An antibody Fv against the HD domain of ribonuclease Y 1

The starting design was an antibody Fv that sat across a helix and nearby loop of the HD domain of ribonuclease Y 1 from Levilactobacillus brevis. All structures and outcomes here were computed, so experiments might tell a different story.

Target: ALAHSIEVAKITGVLAAELGEDVTLAKRAGLLHDIGRAAEHEDDNSYITTGMELTKKYRESSVVVNAIAAQAEETAAQSVIAELVSTADIISAT

Starting design: VH: QVQLQQSGPRLVRPSQTLSLTCAISGDLLLGLTYYWSWIRQSPSRGLEWLGRTAPLGILPNDYAVSVKSRITVNPDTSRNQFTLQLNSVTPEDTALYYCARSKIKSPSGAFLYWGQGTLVTVSS VL: QSALTQPASVSGSPGQSITISCTGTSSDIGDYNYVSWYQQHPDKAPKVLLYDDSNRASGVSSRFSGSKSGNTASLTISGLQAEDQADYHCSSLASDNTYVFGGGTKLTVL

Predicted structure:
């Protein structure tokens, strides 16, 4: 849960630094990518939709919102940072 | 708009290597969001998944048992493309070849994007 | 032979409902495997209809629905229309991380 999100944030940050991306934004996108899992109480709403709504509500960057949204089957990553969050998530799981 | 554009020869001789390229536009072949697959279709065997790759060399490639000894799928991030090499082809490798993309974290691994298809004939 | 078994052909009249089955082993299409369904018109690449057993892809009519029970998945098309005439393929990501496909079903709309 939280430990996973922190690990993803760290890995995303390292990858962002290597590629010349905004490291602070990358770490934040990684940290918040699963935020909807903590708030999810209903089967009708996916954790992805909940996370998007929460991050929009608290005025997070569209990059952070898309990093969450891109976890959905049909939603594309719209930034390099969103790709790095997804990559970091996979690395963390292995 | 994400598009997968295939290229490669349409005629290959038996015992030679079949090589196809799938170029991506509208997105980057970067990171571990997606797997990149080759799938072929013939009247006798229908759709047949051949193998998949992801960039970065972190995840192993997966290959169908039927072709595992002869197949290589490689990402080429610098050219935003990936390739199929199928060695030692026989006429049974004659098929319509597709490239396709799926999300790594998809439970079904569904192929939402397909190339246009390349009909490859293996004949002397 | 295809790892997943589909009927070779199915037919129905406009307005009717039809169901296409897709069956395999527990390692190919069992409790831990998820099914995708594709529609393919002549000379076109397959197009995803359903993924993760029952989720409709964006833009796909609610007339298409899917389910899975045991080692059998089903695609149901209600309110058949002429444009539904096509080949239909099921697919599963098997337990060994390889994909298996059904042999395909030709749907004829009478």
């Amino acid at each position: 849960a939280l430990a996973h999100s922190i690990e993803v944030a760290k890995i995303t940050g390292v990858l962002a630094a290597e590629l010349g991306e905004d490291v602070t934004l990358a770490k934040r996108a990684g940290l918040l990518h699963d935020i909807g899992r903590a708030a999810e109480h209903e089967d009708d709403n996916s954790y992805i939709t909940t996370g998007m709504e929460l991050t929009k509500k608290y005025r997070e960057s569209s990059v952070v919102v898309n990093a969450i949204a891109a976890q959905a089957e049909e939603t594309a990553a719209q930034s390099v940072i969103a790709e790095l969050v997804s990559t970091a998530d996979i690395i963390s799981a292995t | 708009q994400v598009q997968l554009q295939q290229s490669g020869p349409r005629l290959v001789r038996p015992s030679q290597t079949l090589s196809l390229t799938c170029a991506i536009s509208g997105d980057l072949l970067l990171g571990l969001t997606y797997y990149w697959s080759w799938i072929r279709q013939s009247p006798s065997r229908g759709l047949e998944w051949l193998g998949r790759t992801a960039p970065l060399g972190i995840l192993p490639n997966d290959y169908a048992v039927s072709v595992k000894s002869r197949i290589t799928v490689n990402p080429d991030t610098s050219r935003n493309q990936f390739t199929l090499q199928l060695n030692s082809v026989t006429p049974e490798d004659t098929a319509l070849y597709y490239c396709a993309r799926s999300k790594i974290k998809s439970p079904s691994g569904a192929f939402l994007y397909w190339g246009q298809g390349t009909l490859v004939t293996v004949s002397s | 032979q295809s790892a997943l078994t589909q009927p070779a052909s199915v037919s129905g009249s406009p307005g009717q409902s039809i169901t296409i089955s897709c069956t395999g082993t527990s390692s190919d299409i069992g409790d831990y495997n998820y099914v995708s369904w594709y529609q393919q018109h002549p000379d076109k690449a397959p197009k995803v209809l359903l993924y993760d057993d029952s989720n409709r892809a964006s833009g796909v009519s609610s007339r298409f629905s899917g389910s899975k029970s045991g080692n059998t998945a089903s695609l149901t098309i209600s309110g058949l229309q002429a444009e539904d005439q096509a080949d239909y393929h099921c697919s599963s990501l098997a337990s060994d991380n390889t994909y298996v496909f059904g042999g395909g079903t030709k749907l004829t709309v009478l």

Numbering is sequential along each chain, not by an antibody scheme. Binder residues are marked VH or VL, and unmarked ones are the target's.

On the helix, VH L32, VH L59 and VH I104 gathered around I90, while VH K105 formed a salt bridge with D89. In the loop, VH K103 hydrogen-bonded to the backbone of A70, A72 and T75, and VH S106 to E73. VH L112 and VL Y51 lay against E73 and E74. This design was the first reference.

Step 1 combined VH P107K with VL Y32G, and the modelled interface improved. The proline had made no lasting contact, whereas the lysine reached D44 and formed a salt bridge. VL position 32 stayed off the target. The new charge pair is a plausible cause, though neither replacement was tested alone. Both entered the reference.

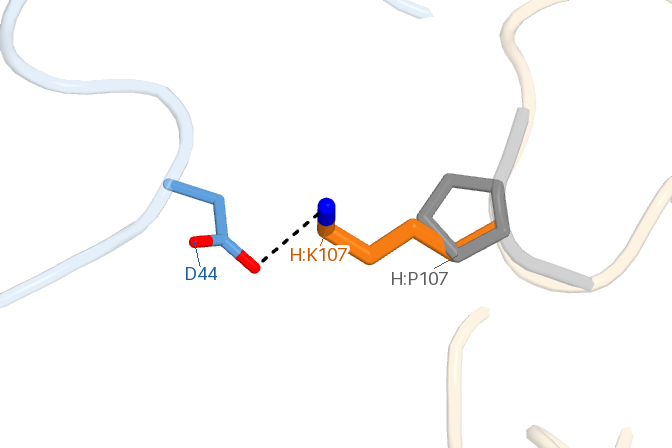
VH P107K beside target D44, with the old side chain gray, the new one orange and the target blue. Here and below, any dashes link polar atoms that lie close in one sampled model; the description keeps to bonds found in a majority of the models.

Step 2, VH L59I with VH S106F, came out far behind in the prediction and was dropped. The leucine had rested on I90 and the serine had bonded to E73, but the variant could not be placed reliably. Phenylalanine is bulky and lacks serine's hydroxyl, which may have mattered, as may isoleucine's different branching.

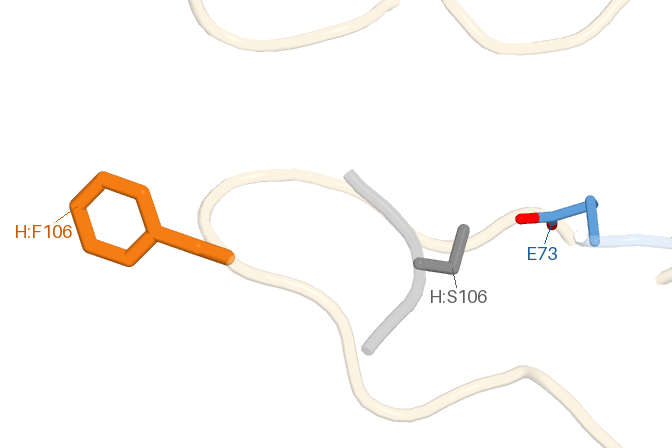
VH S106F near target E73, overlaid on the earlier pose.

Step 3 tried VL R56G, and the prediction hardly moved. Arginine and glycine both only grazed E74, suggesting that this positive charge had contributed little. The reference kept its arginine.

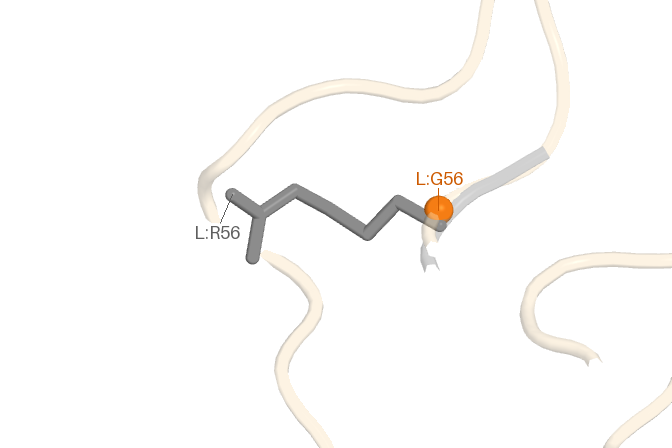
VL R56G, with no target residue near enough to draw.

With VH I58A and VH S106H in step 4, the modelled interface deteriorated sharply. The old residues had touched I91 and bonded to E73, respectively, and the discarded variant had no dependable pose. Both larger residues tried at VH 106 thus accompanied large losses, hinting at a tight site, although each came with another replacement.

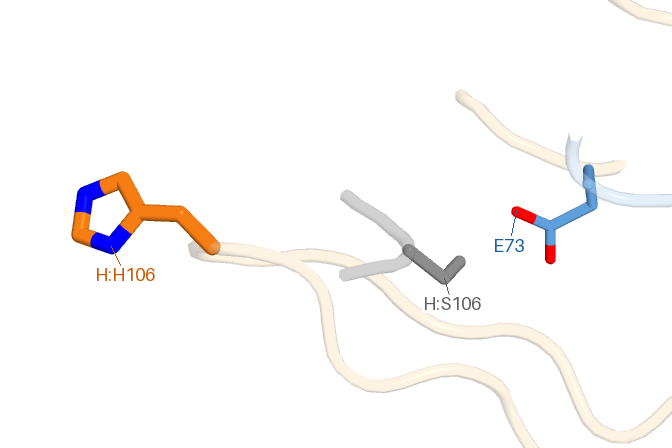
VH S106H near target E73, overlaid on the earlier pose.

Step 5, VH A54S alone, came out far ahead in the prediction and became the reference. Neither residue held a contact with the target, but the first VH binding loop changed its grip. VH L29 gained packing against A77 and S79, and VH L30 a backbone hydrogen bond to E83. Meanwhile VH L32 let go of T87 and I90, and VH T33 lost its bond to E83. The serine therefore seems to have acted indirectly.

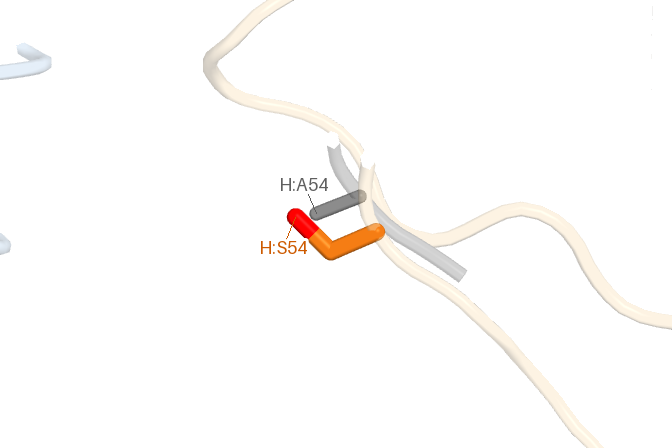
VH A54S, with no target residue in range.

Step 6 brought together VH L29Y, VH K103Y and VH I104A, and fell far behind. VH position 29 lost its hold on A77, S79 and E83. VH Y103 bonded to the backbone of Q71 in place of A70, A72 and T75, while VH A104 still touched I90. A lysine ammonium group can serve several carbonyls at once, which a tyrosine hydroxyl cannot, but the blame could not be apportioned. None was kept.

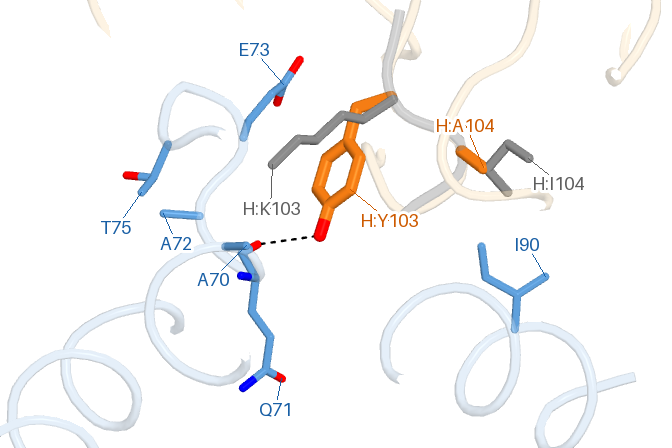
VH K103Y and VH I104A with target A70, Q71, A72, E73, T75 and I90.

In step 7, VH L29G, VH P55V and VH A110M finished level with the reference, which stayed unchanged. Glycine gave up the leucine's packing, valine remained off the target, and methionine settled against E73, which alanine had only brushed. VH L28 gained contact with E83 and VH T33 with T87, while hydrogen bonds from VH L30 and VH G31 to E83, and from VL Y51 to E74, disappeared. Gains and losses may have cancelled.

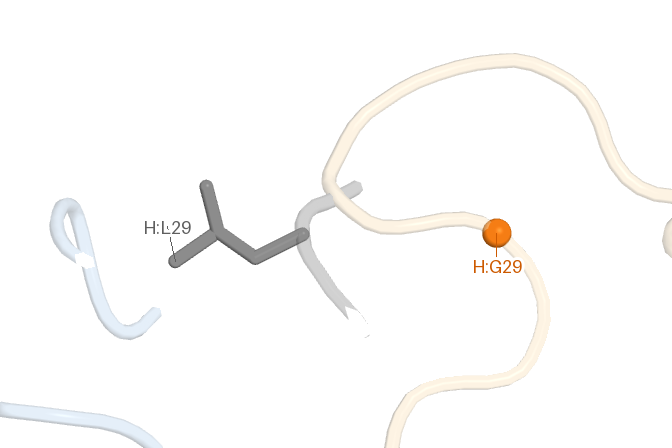
VH L29G, with the old binder overlaid on the new pose.

VH W36Y, in step 8, came out behind and was set aside. Neither aromatic residue engaged the target, and VH L29 actually gained contact with V80, so the contacts did not explain the loss.

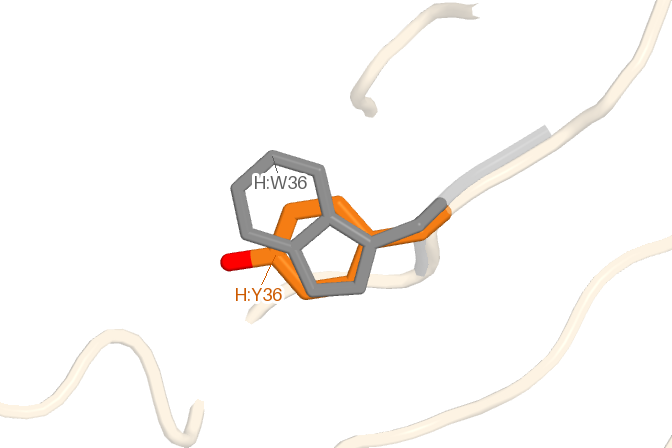
VH W36Y, with no target residue close enough to show.

Step 9 introduced VH L32N, and the modelled interface deteriorated, so leucine stayed. Its backbone had bonded to E83, whereas asparagine merely skimmed T87 and I90. The VH L29 and VH L30 contacts gained in step 5 also vanished, suggesting that the leucine helped hold this loop in position.

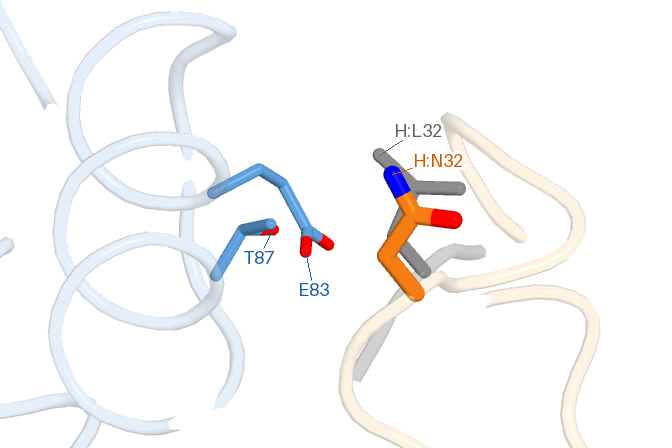
VH L32N with target E83 and T87.

Step 10 tested VH L29Y by itself, and it came out behind in the prediction. Tyrosine retained the contacts with A77, S79 and E83, and added packing and a hydrogen bond to the backbone at Q78. The extra contacts left the decline unexplained, and leucine was retained.

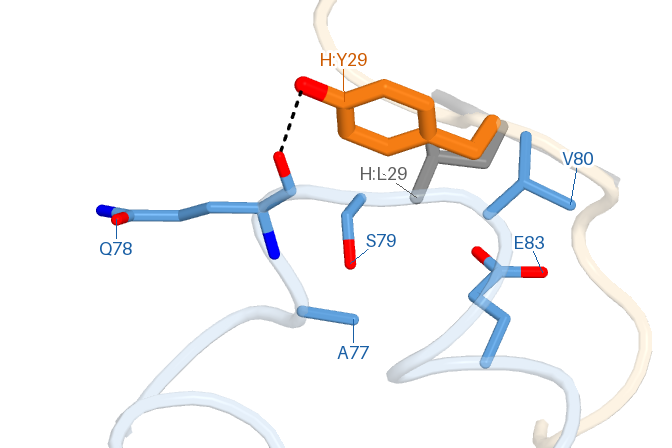
VH L29Y with target A77, Q78, S79, V80 and E83.

Step 11 paired VL Y51D with VL S58R and was far behind the reference. The tyrosine had lain against E73 and E74 and bonded to E74, as had the serine's backbone. No trustworthy pose emerged, and both were dropped. Aspartate beside these glutamates would be expected to repel them.

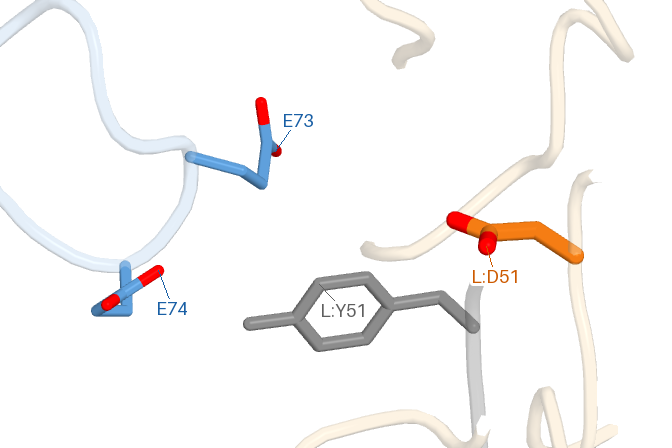
VL Y51D with target E73 and E74.

With only VL Y51Q in step 12, the modelled interface deteriorated severely. The tyrosine's contacts with E73 and E74 gave way to an uncertain placement. Glutamine is neutral and can hydrogen-bond, so the ring's shape and packing probably mattered at this framework position. Tyrosine stayed.

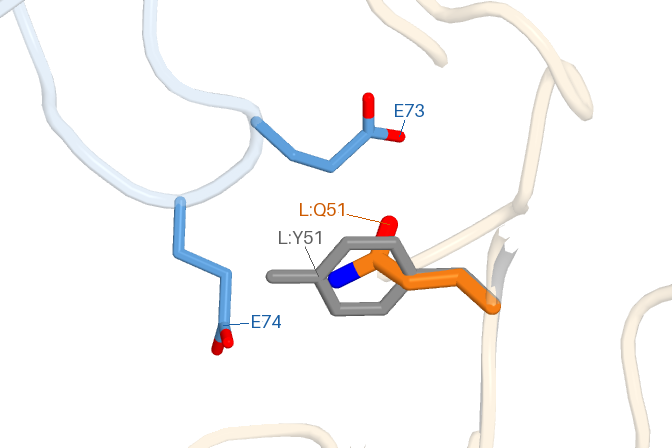
VL Y51Q near target E73 and E74, overlaid on the earlier pose.

Step 13, VH I58E with VL Y51R, also came out far behind and was discarded. The isoleucine had touched I91 and T94, the tyrosine E73 and E74, and the variant found no convincing pose. A complementary charge apparently could not stand in for the ring, though putting glutamate beside hydrophobic I91 may have contributed.

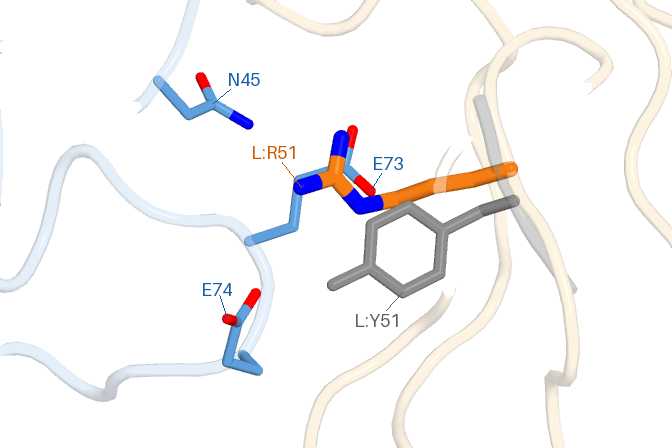
VL Y51R with target N45, E73 and E74.

In step 14, VH K107P, VH A110S and VL G32Y produced a large predicted decline and were not kept. They undid step 1, removing the lysine paired with D44, and altered a residue at the edge of E73. The pose became unreliable, which fits a useful salt bridge without isolating it.

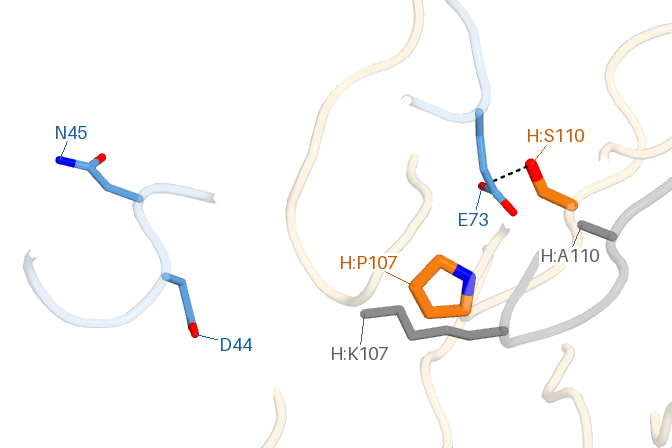
VH K107P and VH A110S with target D44, N45 and E73.

Step 15 made VH L56E and VH A110R, and the modelled interface deteriorated greatly. The leucine had covered T87 and I90, and the alanine had just reached E73. The rejected variant could not be positioned with confidence. Burying a carboxylate against I90 or crowding E73 with arginine could each have been responsible.

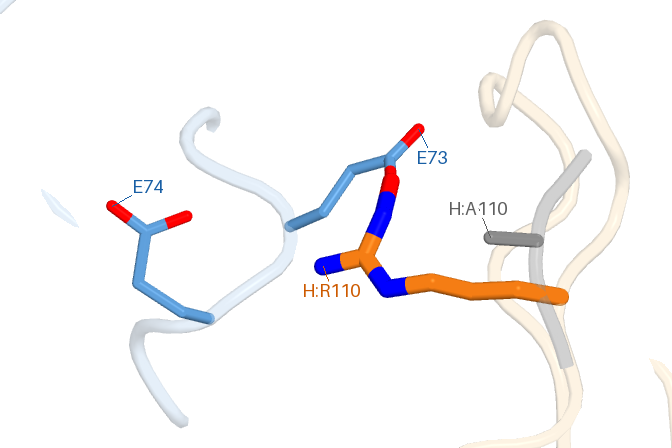
VH A110R with target E73 and E74.

Step 16, VL G32D, landed far behind in the prediction, so glycine remained. Neither residue made a lasting target contact, leaving the cause unclear.

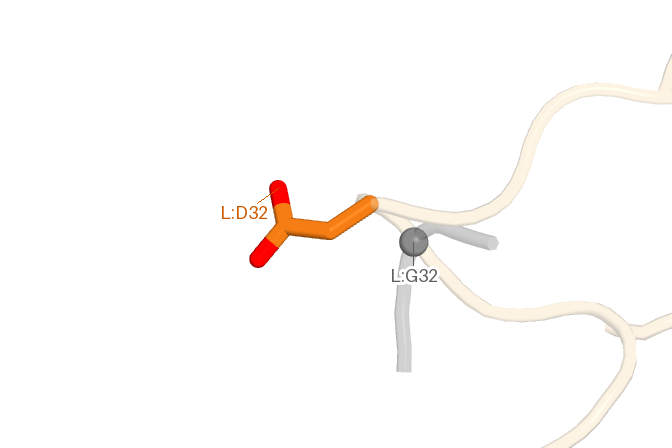
VL G32D, with no target residue near enough to draw.

Step 17 combined VH W36Y, VH G57P and VL N33D, and came out ahead, becoming the reference. None of these positions engaged the target before or after, so the contacts offered no explanation. Since VH W36Y alone had lost ground, the gain presumably depended on one or both of its companions.

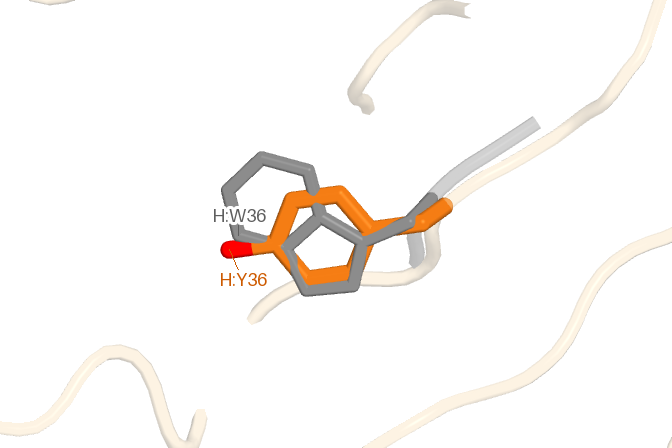
VH W36Y, with no target residue in range.

That design was the best overall, far ahead of the start and with a confidently predicted interface. It carried VH W36Y, VH A54S, VH G57P, VH P107K, VL Y32G and VL N33D.

Final design: VH: QVQLQQSGPRLVRPSQTLSLTCAISGDLLLGLTYYYSWIRQSPSRGLEWLGRTSPLPILPNDYAVSVKSRITVNPDTSRNQFTLQLNSVTPEDTALYYCARSKIKSKSGAFLYWGQGTLVTVSS VL: QSALTQPASVSGSPGQSITISCTGTSSDIGDGDYVSWYQQHPDKAPKVLLYDDSNRASGVSSRFSGSKSGNTASLTISGLQAEDQADYHCSSLASDNTYVFGGGTKLTVL

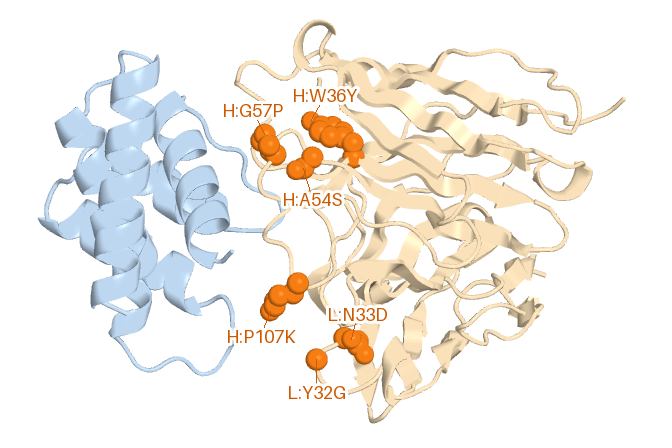
The whole final complex, target pale blue and binder pale orange, with side chains that differ from the start as orange spheres.

For this target, the predictions favored well-placed lysines around a hydrophobic patch: VH K107 at D44, VH K105 at D89, and VH K103 at the backbone of A70, A72 and T75. Nonpolar VH L56, VH L59 and VH I104 covered I90. VH L29 lay along A77 to V80, while the backbone of VH 30 to 32 held E83, with leucine preferred over tyrosine at VH 29 and over asparagine at VH 32. At E73 and E74, the clearest preference was for aromatic VL Y51, alongside VH L112 and the small, polar VH S106. Away from direct contact, serine was favored at VH 54.

The predictions argued against replacing VL Y51 or putting aspartate at VL 32. On the weaker evidence of combined replacements, they also disfavored bulk at VH 106, loss of the lysines at VH 103 and VH 107, and acidic side chains facing I90 and I91.